# Side-chain swaps in a minibinder against a bacterial ferritin/DPS domain protein

The target was a bacterial ferritin/DPS domain-containing protein. Its binding site was a mostly helical surface on which nonpolar and aromatic side chains lay among polar and charged ones.

Target sequence: MTRTTELNKLVANLTVLYTKLHSFHWYVTGRSFYTLHEVFENYYNYTTESLDEVAERLLAIGGRPVSTLKGALEIATIKEATEKETTKEMVAAVFHDFELLINDLTHLMGVAEDEGDQGTSDLALGLKTQLEKNVWMLRSYLAD

Starting minibinder, 83 residues: QLYFGMSIDDLFLKTFMAASKIENKLVKKVDKEAAEEEAKTGSEKKKKAIKKEARAKKAAINKADMAVFGVITEVYKILKALQ

The two are predicted to dock like this:
């Protein structure tokens, strides 16, 4: 696959994840409500910032980012919120989605380096590093 | 049980997030300084060197922050075991 295809997949996935994190921010309940409410907010803020960076990189290298909700859903591999998740299921879903993104970013780094595009590889590394920390935090939270 | 008015889960999440926010500010500063240095040259060789140095600085920041996350996580495990 090409770096433009991988970047556009990220645009689509981040678009879906942004809405999903809002759903979790609104509906989270339980003992950790206040903190998880803030965690999901921090995550969707990071998601939309990352989305803009990825889309602008795609434009800069001559691609065309998907820019409709229907188009994003057709490309994305991240599944929408069901609106029926328990709080623990919300955290687990975000954990799984971050792992999917980490895998995609790792692949993008390889493809970008093969094409001589250090700028795209550096962007992907930055996103991957942050998501790996998010995964570590969520994994520790989910552990018994 | 409450520590500083929070559950141990809440304390863990807030502390971990605070450490992550500090790292993000440091990384943004490195990127800003690199962009300013790149703007001073047209040389692709110099731009590559600037980017390589910035990447090394960010890796060092990440390594230090990972050590902090390790301490936060171990304290969390200890506090959970005392409940």
């Amino acid at each position: 696959m090409t770096r433009t295809t991988e970047l556009n997949k990220l645009v689509a996935n981040l678009t879906v994840l942004y809405t999903k994190l809002h759903s979790f921010h609104w509906y989270v309940t339980g003992r950790s409500f206040y903190t998880l409410h803030e965690v999901f907010e921090n995550y969707y803020n990071y998601t939309t910032e990352s989305l803009d960076e990825v889309a602008e990189r795609l434009l800069a290298i001559g691609g065309r980012p998907v820019s409709t909700l229907k188009g994003a859903l057709e490309i994305a591999t991240i599944k929408e919120a069901t609106e029926k998740e328990t709080t623990k299921e919300m955290v687990a879903a975000v954990f799984h989605d971050f792992e999917l993104l980490i895998n995609d970013l790792t692949h993008l780094m390889g493809v970008a380096e093969d094409e001589g595009d250090q700028g795209t590889s550096d962007l992907a590394l930055g996103l991957k590093t942050q998501l790996e920390k998010n995964v570590w935090m969520l994994r520790s939270y989910l552990a018994d | 049980q409450l520590y500083f008015g929070m559950s141990i889960d809440d304390l863990f999440l807030k502390t971990f997030m605070a450490a992550s926010k500090i790292e993000n500010k440091l990384v943004k500063k490195v990127d800003k300084e690199a962009a300013e240095e790149e703007a001073k040259t047209g040389s692709e060789k110099k731009k590559k060197a600037i980017k390589k140095e910035a990447r090394a600085k960010k890796a060092a920041i990440n390594k230090a922050d990972m050590a902090v996350f390790g301490v936060i996580t171990e304290v969390y495990k200890i506090l959970k075991a005392l409940q």

All structures and binding changes were computational predictions rather than measurements. Each variant was made from, and compared with, the best design up to that point, here called the template. Swaps always refer to the binder, which met the target through two helices.

## Contacts around target N42 and W136

K21N replaced a helix 1 lysine that only grazed target N42. Against the starting design, the swap was predicted to leave binding essentially unchanged, and it was not kept. The asparagine formed a hydrogen bond to target N42, but such a bond may do little more than replace those both amides make with water.

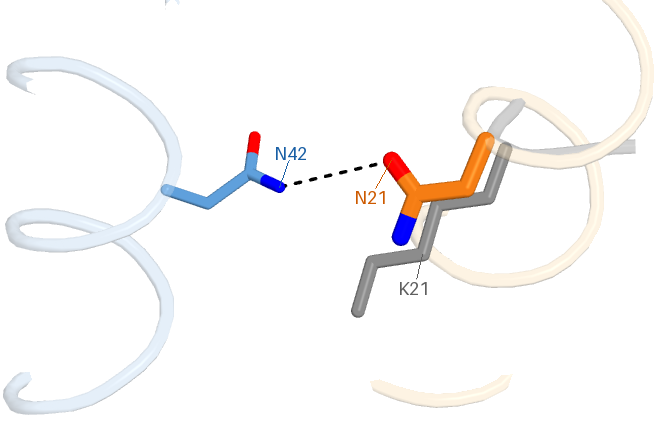
K21N beside target N42, with the old side chain in gray, the new one in orange and the target residue in blue. Throughout, dashed lines are the polar contacts of just the one model drawn; the text goes by what most predictions agree on, which may be fewer bonds.

F69L changed a helix 2 phenylalanine that rested against target K133 and W136. Relative to the template, this variant was predicted to bind far better, and it became the new template. Leucine kept both partners. Elsewhere, binder K80 gained a hydrogen bond to the backbone of target A143, and binder E23 stopped packing against target K133. The smaller side chain may have let the helices settle more favorably, although the contacts alone did not explain so large a gain.

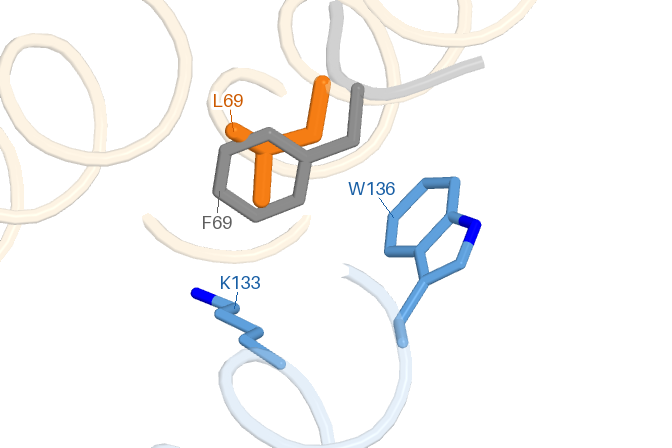
F69L with target K133 and W136.

F16L made the same substitution on helix 1, where the ring lay against target K133, W136 and M137. After this swap, the binder was expected to hold the target far more loosely than the template did, so F16 stayed. The variant could not be placed reliably on the target. Leucine presumably lacked the reach and flat surface needed to span those target side chains.

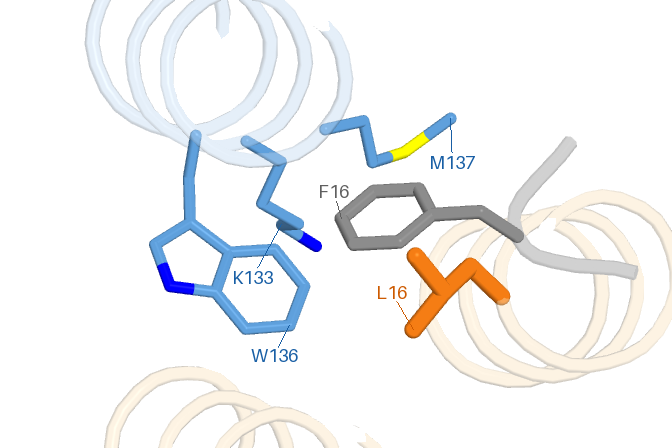
F16L with target K133, W136 and M137.

K21N was tried again with L69 in place, the lysine still only brushing target N42. The predicted result was a wash, and the template stood. The hydrogen bond to target N42 reappeared, again with no evident benefit.

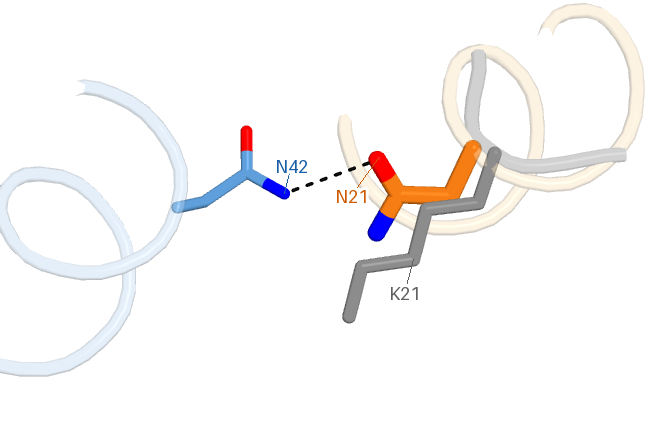
K21N and target N42.

K21N was then combined with I22A and N24L. The lysine had marginal contact with target N42, while binder I22 and N24 had no consistent partner on the target. The expected effect on affinity was beneficial, and all three swaps entered the template. Binder N21 hydrogen-bonded to target N42, L24 packed against target Y46, and A22 made no lasting contact. Binder M17 also traded contact with target M137 for target E38. Covering a tyrosine ring with leucine offered a plausible explanation, but neither N24L nor I22A was tested alone, so the gain could be assigned only to the set.

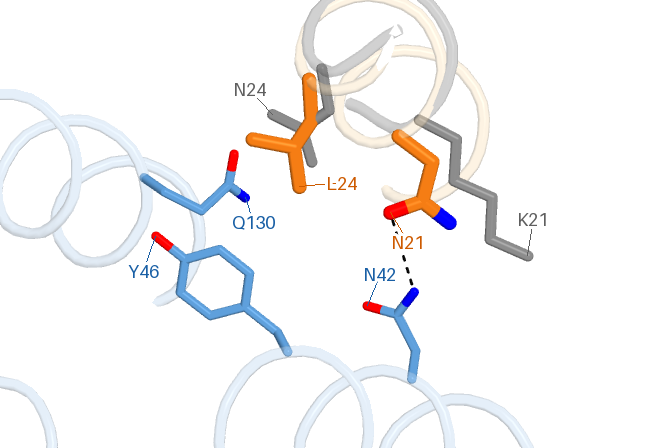
K21N and N24L with target N42, Y46 and Q130.

## Side chains facing target E38 and K133

M17H replaced a helix 1 methionine that lay across target E38, V39 and N42. Against the template, the swap was predicted to give a much poorer binder and was dropped. Histidine packed against and hydrogen-bonded to target N42 but lost the other partners, and binder N21 lost its own bond to that residue. New contacts from binder D9 and D10 to target loop residues R31 and S32 did not compensate. A flexible, nonpolar chain probably fitted this surface better than a rigid ring bearing polar atoms.

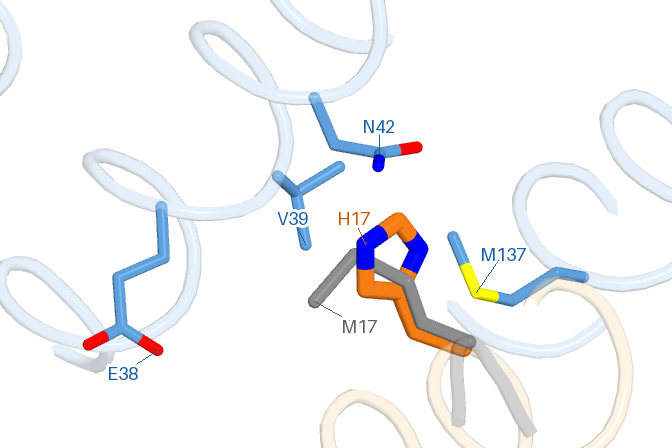
M17H with target E38, V39, N42 and M137.

E23Q removed the charge from a helix 1 glutamate that formed a salt bridge with target K133. The variant was computed to bind about as well as the template, which was retained. Glutamine hydrogen-bonded to target Q130 and K133, suggesting that the negative charge was dispensable here.

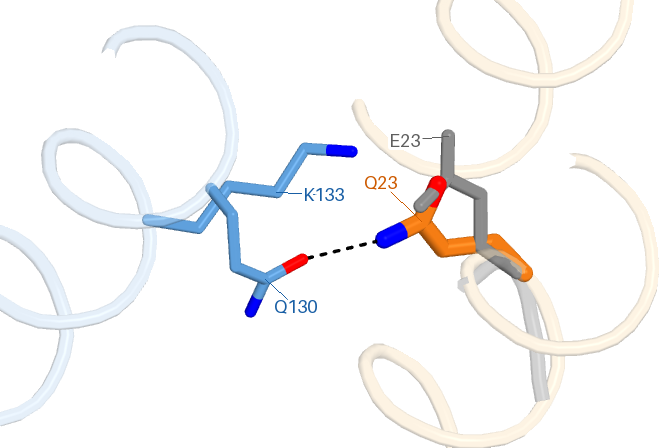
E23Q with target Q130 and K133.

M66Y altered a helix 2 methionine that leaned on target K133 and W136. After the swap, the modelled binder held on about as tightly as the template, and methionine stayed. Tyrosine touched the same residues, so the position appeared to accommodate a ring without profiting from it.

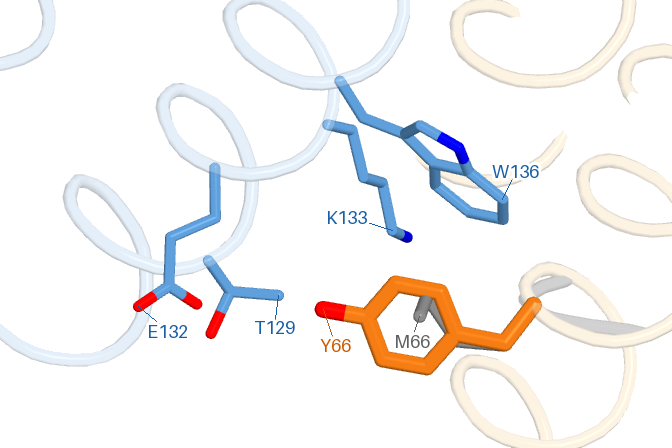
M66Y with target T129, E132, K133 and W136.

## The surface around target T35, M137 and Y141

K14I, F16A and K80H were made together. Binder K14 had formed a salt bridge with target E38, and F16 had covered target K133, W136 and M137. On helix 2, K80 had paired with target D144 and bonded to the backbone of target A143. The prediction was a large impairment, and none was kept. Both salt bridges disappeared: I14 packed against target T35 and E38, while H80 scarcely reached target D144. Binder A16 retained only target M137, and binder D10 and L13 rearranged their contacts. Loss of the ring was a likely contributor, given F16L, but could not be separated from loss of the lysines.

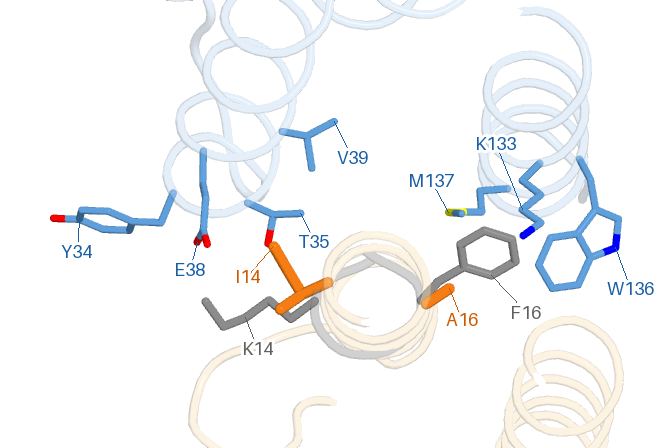
F16A and K14I with target residues including T35, E38, K133, W136 and M137.

Another variant combined D9H, F16V and R55Q. Binder D9 had touched target Y141, F16 had occupied its patch beside target W136, and R55 on helix 2 had contacted target Q118 and formed a salt bridge with target D122. The expected effect on affinity was strongly detrimental, and the template stood. No dependable arrangement of the complex emerged, so new contacts could not be read. Valine may have been too small for position 16, though the other swaps could also have mattered.

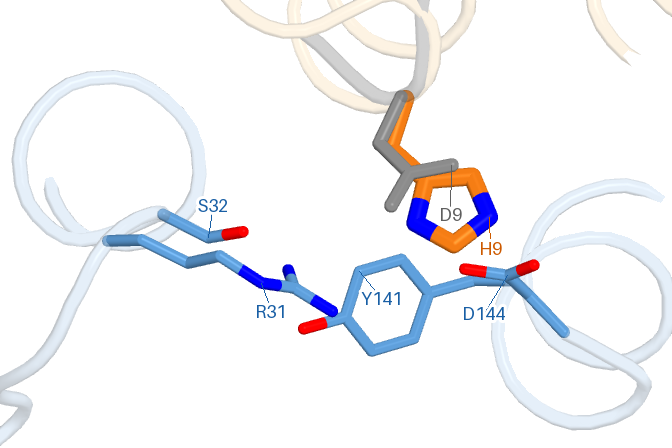
D9H with target R31, S32, Y141 and D144.

L13R replaced a helix 1 leucine nestled among target T35, L36, M137 and Y141. Against the template, it was predicted to leave a far weaker binder and was set aside. Arginine formed a salt bridge with target E38, bonded to the backbone of target T35, and packed against both as well as target V39 and M137. It no longer reached target L36 or Y141, and binder D10, M17 and N21 each lost an interaction. The new polar bonds probably could not repay the cost of putting a charge into a largely nonpolar patch.

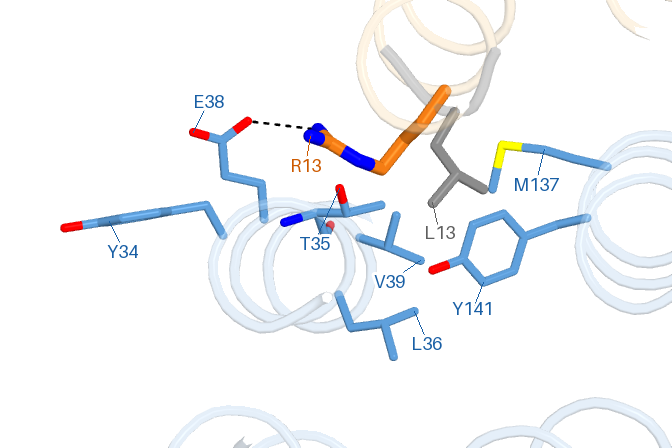
L13R with target residues including T35, L36, E38, M137 and Y141.

L13R was also combined with F16K and R55Y. The original leucine and phenylalanine had covered adjoining patches around target M137, and the arginine had engaged target Q118 and D122. Relative to the template, the variant was predicted to bind far worse and was discarded. Its placement was too uncertain to assign contacts. Adding positive charges at neighboring hydrophobic positions was a plausible cause, while the part played by R55Y remained unknown.

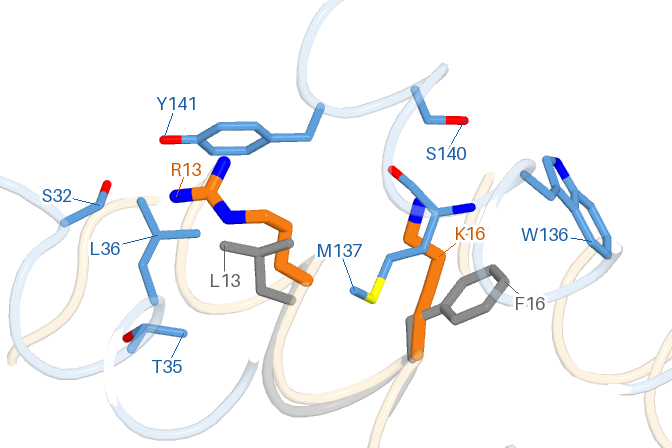
L13R and F16K, laid onto the earlier design's pose, with target residues including T35, L36, W136, M137 and Y141.

## Polar contacts and the surrounding surface

E23T, D65H and L69V all changed neighbors of target K133. Binder E23 and D65 had formed salt bridges with it, and L69 had packed against it and target W136. After these swaps, the binder was expected to hold on more loosely than the template, and they were not kept. T23 only skimmed target K133, H65 lay against it without a salt bridge, and V69 reached only target W136. Binder F16 also lost contact with target K133. A generally poorer enclosure of that lysine may have been responsible, but no single swap could be blamed.

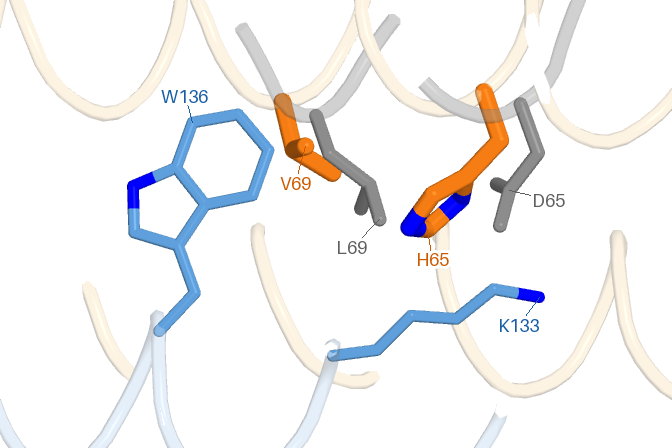
L69V and D65H with target K133 and W136.

A39K changed a helix 1 alanine that had no regular contact with the target. The computed result was a wash, and alanine was retained. Lysine found no partner either, presumably because the position lay away from the interface.

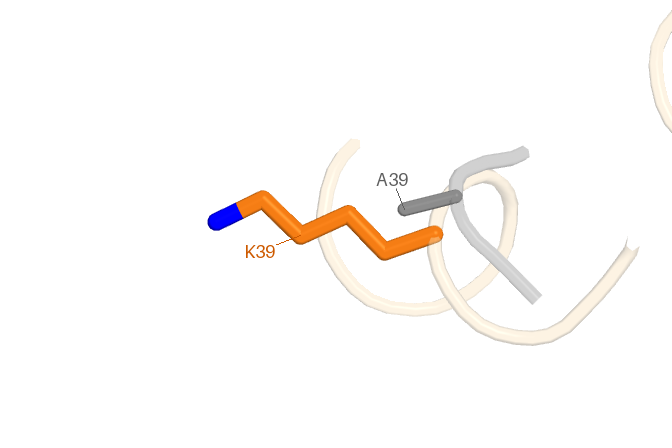
A39K, with no target residue near enough to be drawn.

D10T replaced a helix 1 aspartate that both packed against and hydrogen-bonded to target T35. No appreciable effect on affinity was expected, and the template stood. Threonine lost the packing but preserved the hydrogen bond, which may have been sufficient here.

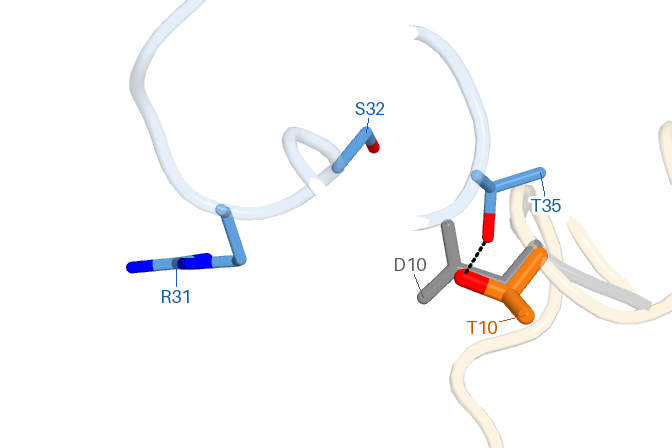
D10T with target R31, S32 and T35.

K14Y, M17Y and D65Y introduced tyrosines on both helices. Binder K14 and D65 had formed salt bridges with target E38 and K133, respectively, and M17 had spanned target E38, V39 and N42. Against the template, the combination was predicted to give a poorer binder and was dropped. Y14 hardly met target T35, Y17 hydrogen-bonded to target E38 and packed against target V39, and Y65 had no stable partner. The lost charge pairs, a poorer fit of the ring at position 17, or both could have caused the decline.

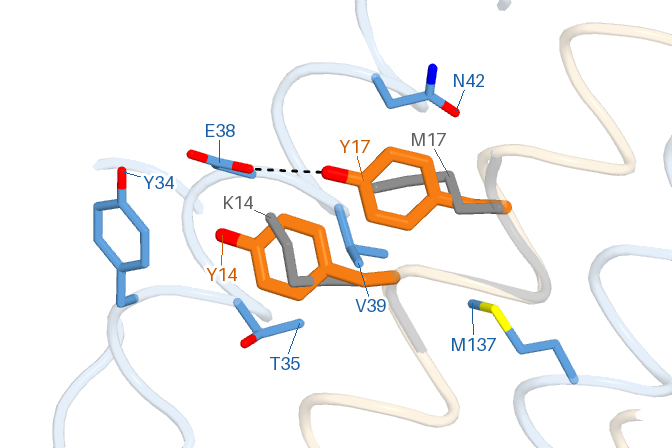
M17Y and K14Y with target residues including T35, E38, V39 and N42.

E23S shortened the helix 1 glutamate that paired with target K133. Relative to the template, the variant was predicted to bind better, and the swap was kept. Serine made only glancing contact with target K133. Binder N62 gained packing against target T129, while binder K80 lost its bond to the backbone of target A143. Because binder D65 already paired with target K133, a second acid may have been redundant, and a smaller residue may have eased crowding. That reading fitted the neutral result for the similarly long glutamine, whereas threonine had been tried only when D65 and L69 were also replaced.

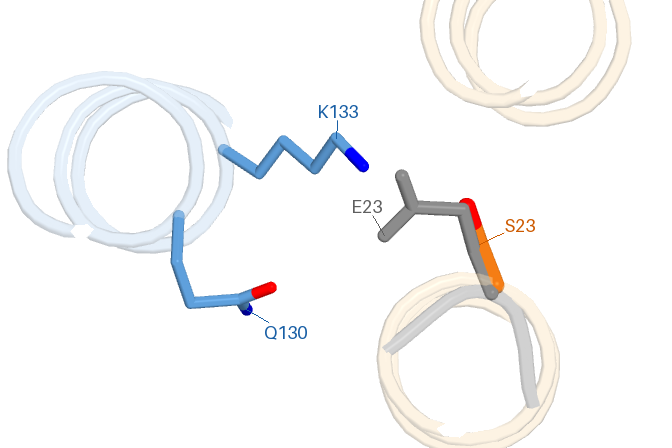
E23S with target Q130 and K133.

## The interface as a whole

The best design carried K21N, I22A, E23S, N24L and F69L. It was predicted to bind far better than the starting design, and its interface was modelled with confidence.

Final sequence: QLYFGMSIDDLFLKTFMAASNASLKLVKKVDKEAAEEEAKTGSEKKKKAIKKEARAKKAAINKADMAVLGVITEVYKILKALQ

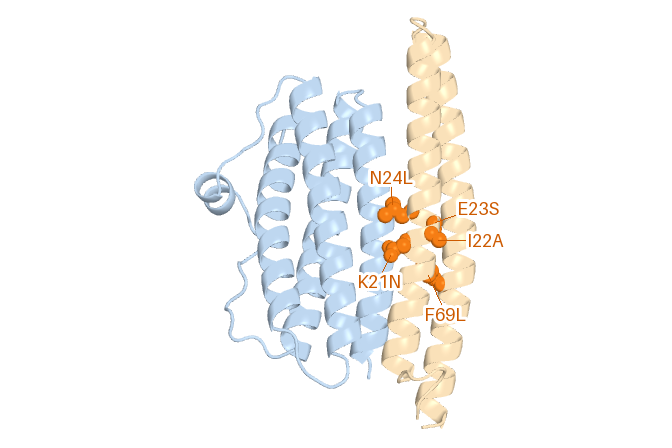
The final complex, with the target in pale blue, the binder in pale orange and side chains that differ from the start as orange spheres.

The predictions favored a hydrophobic center on helix 1: leucine at binder position 13 against target L36, M137 and Y141, phenylalanine at 16 across target K133, W136 and M137, and methionine at 17 along target E38, V39 and N42. On helix 2, they preferred leucine to phenylalanine at 69 and accepted methionine or tyrosine at 66, both positions facing target K133 and W136. Binder N21, A22 and L24 were favored as a group, with the leucine against target Y46.

Around this center, the predictions favored a small serine at binder position 23 and designs that kept the salt bridges from binder K14 to target E38, D65 to target K133 and R55 to target D122, although none of those bridges was tested alone. Binder positions 10 and 39 tolerated the swaps tried. The changes most clearly disfavored were a positive charge at 13, loss of the aromatic ring at 16 and histidine at 17, even where the replacement made new hydrogen bonds or a salt bridge.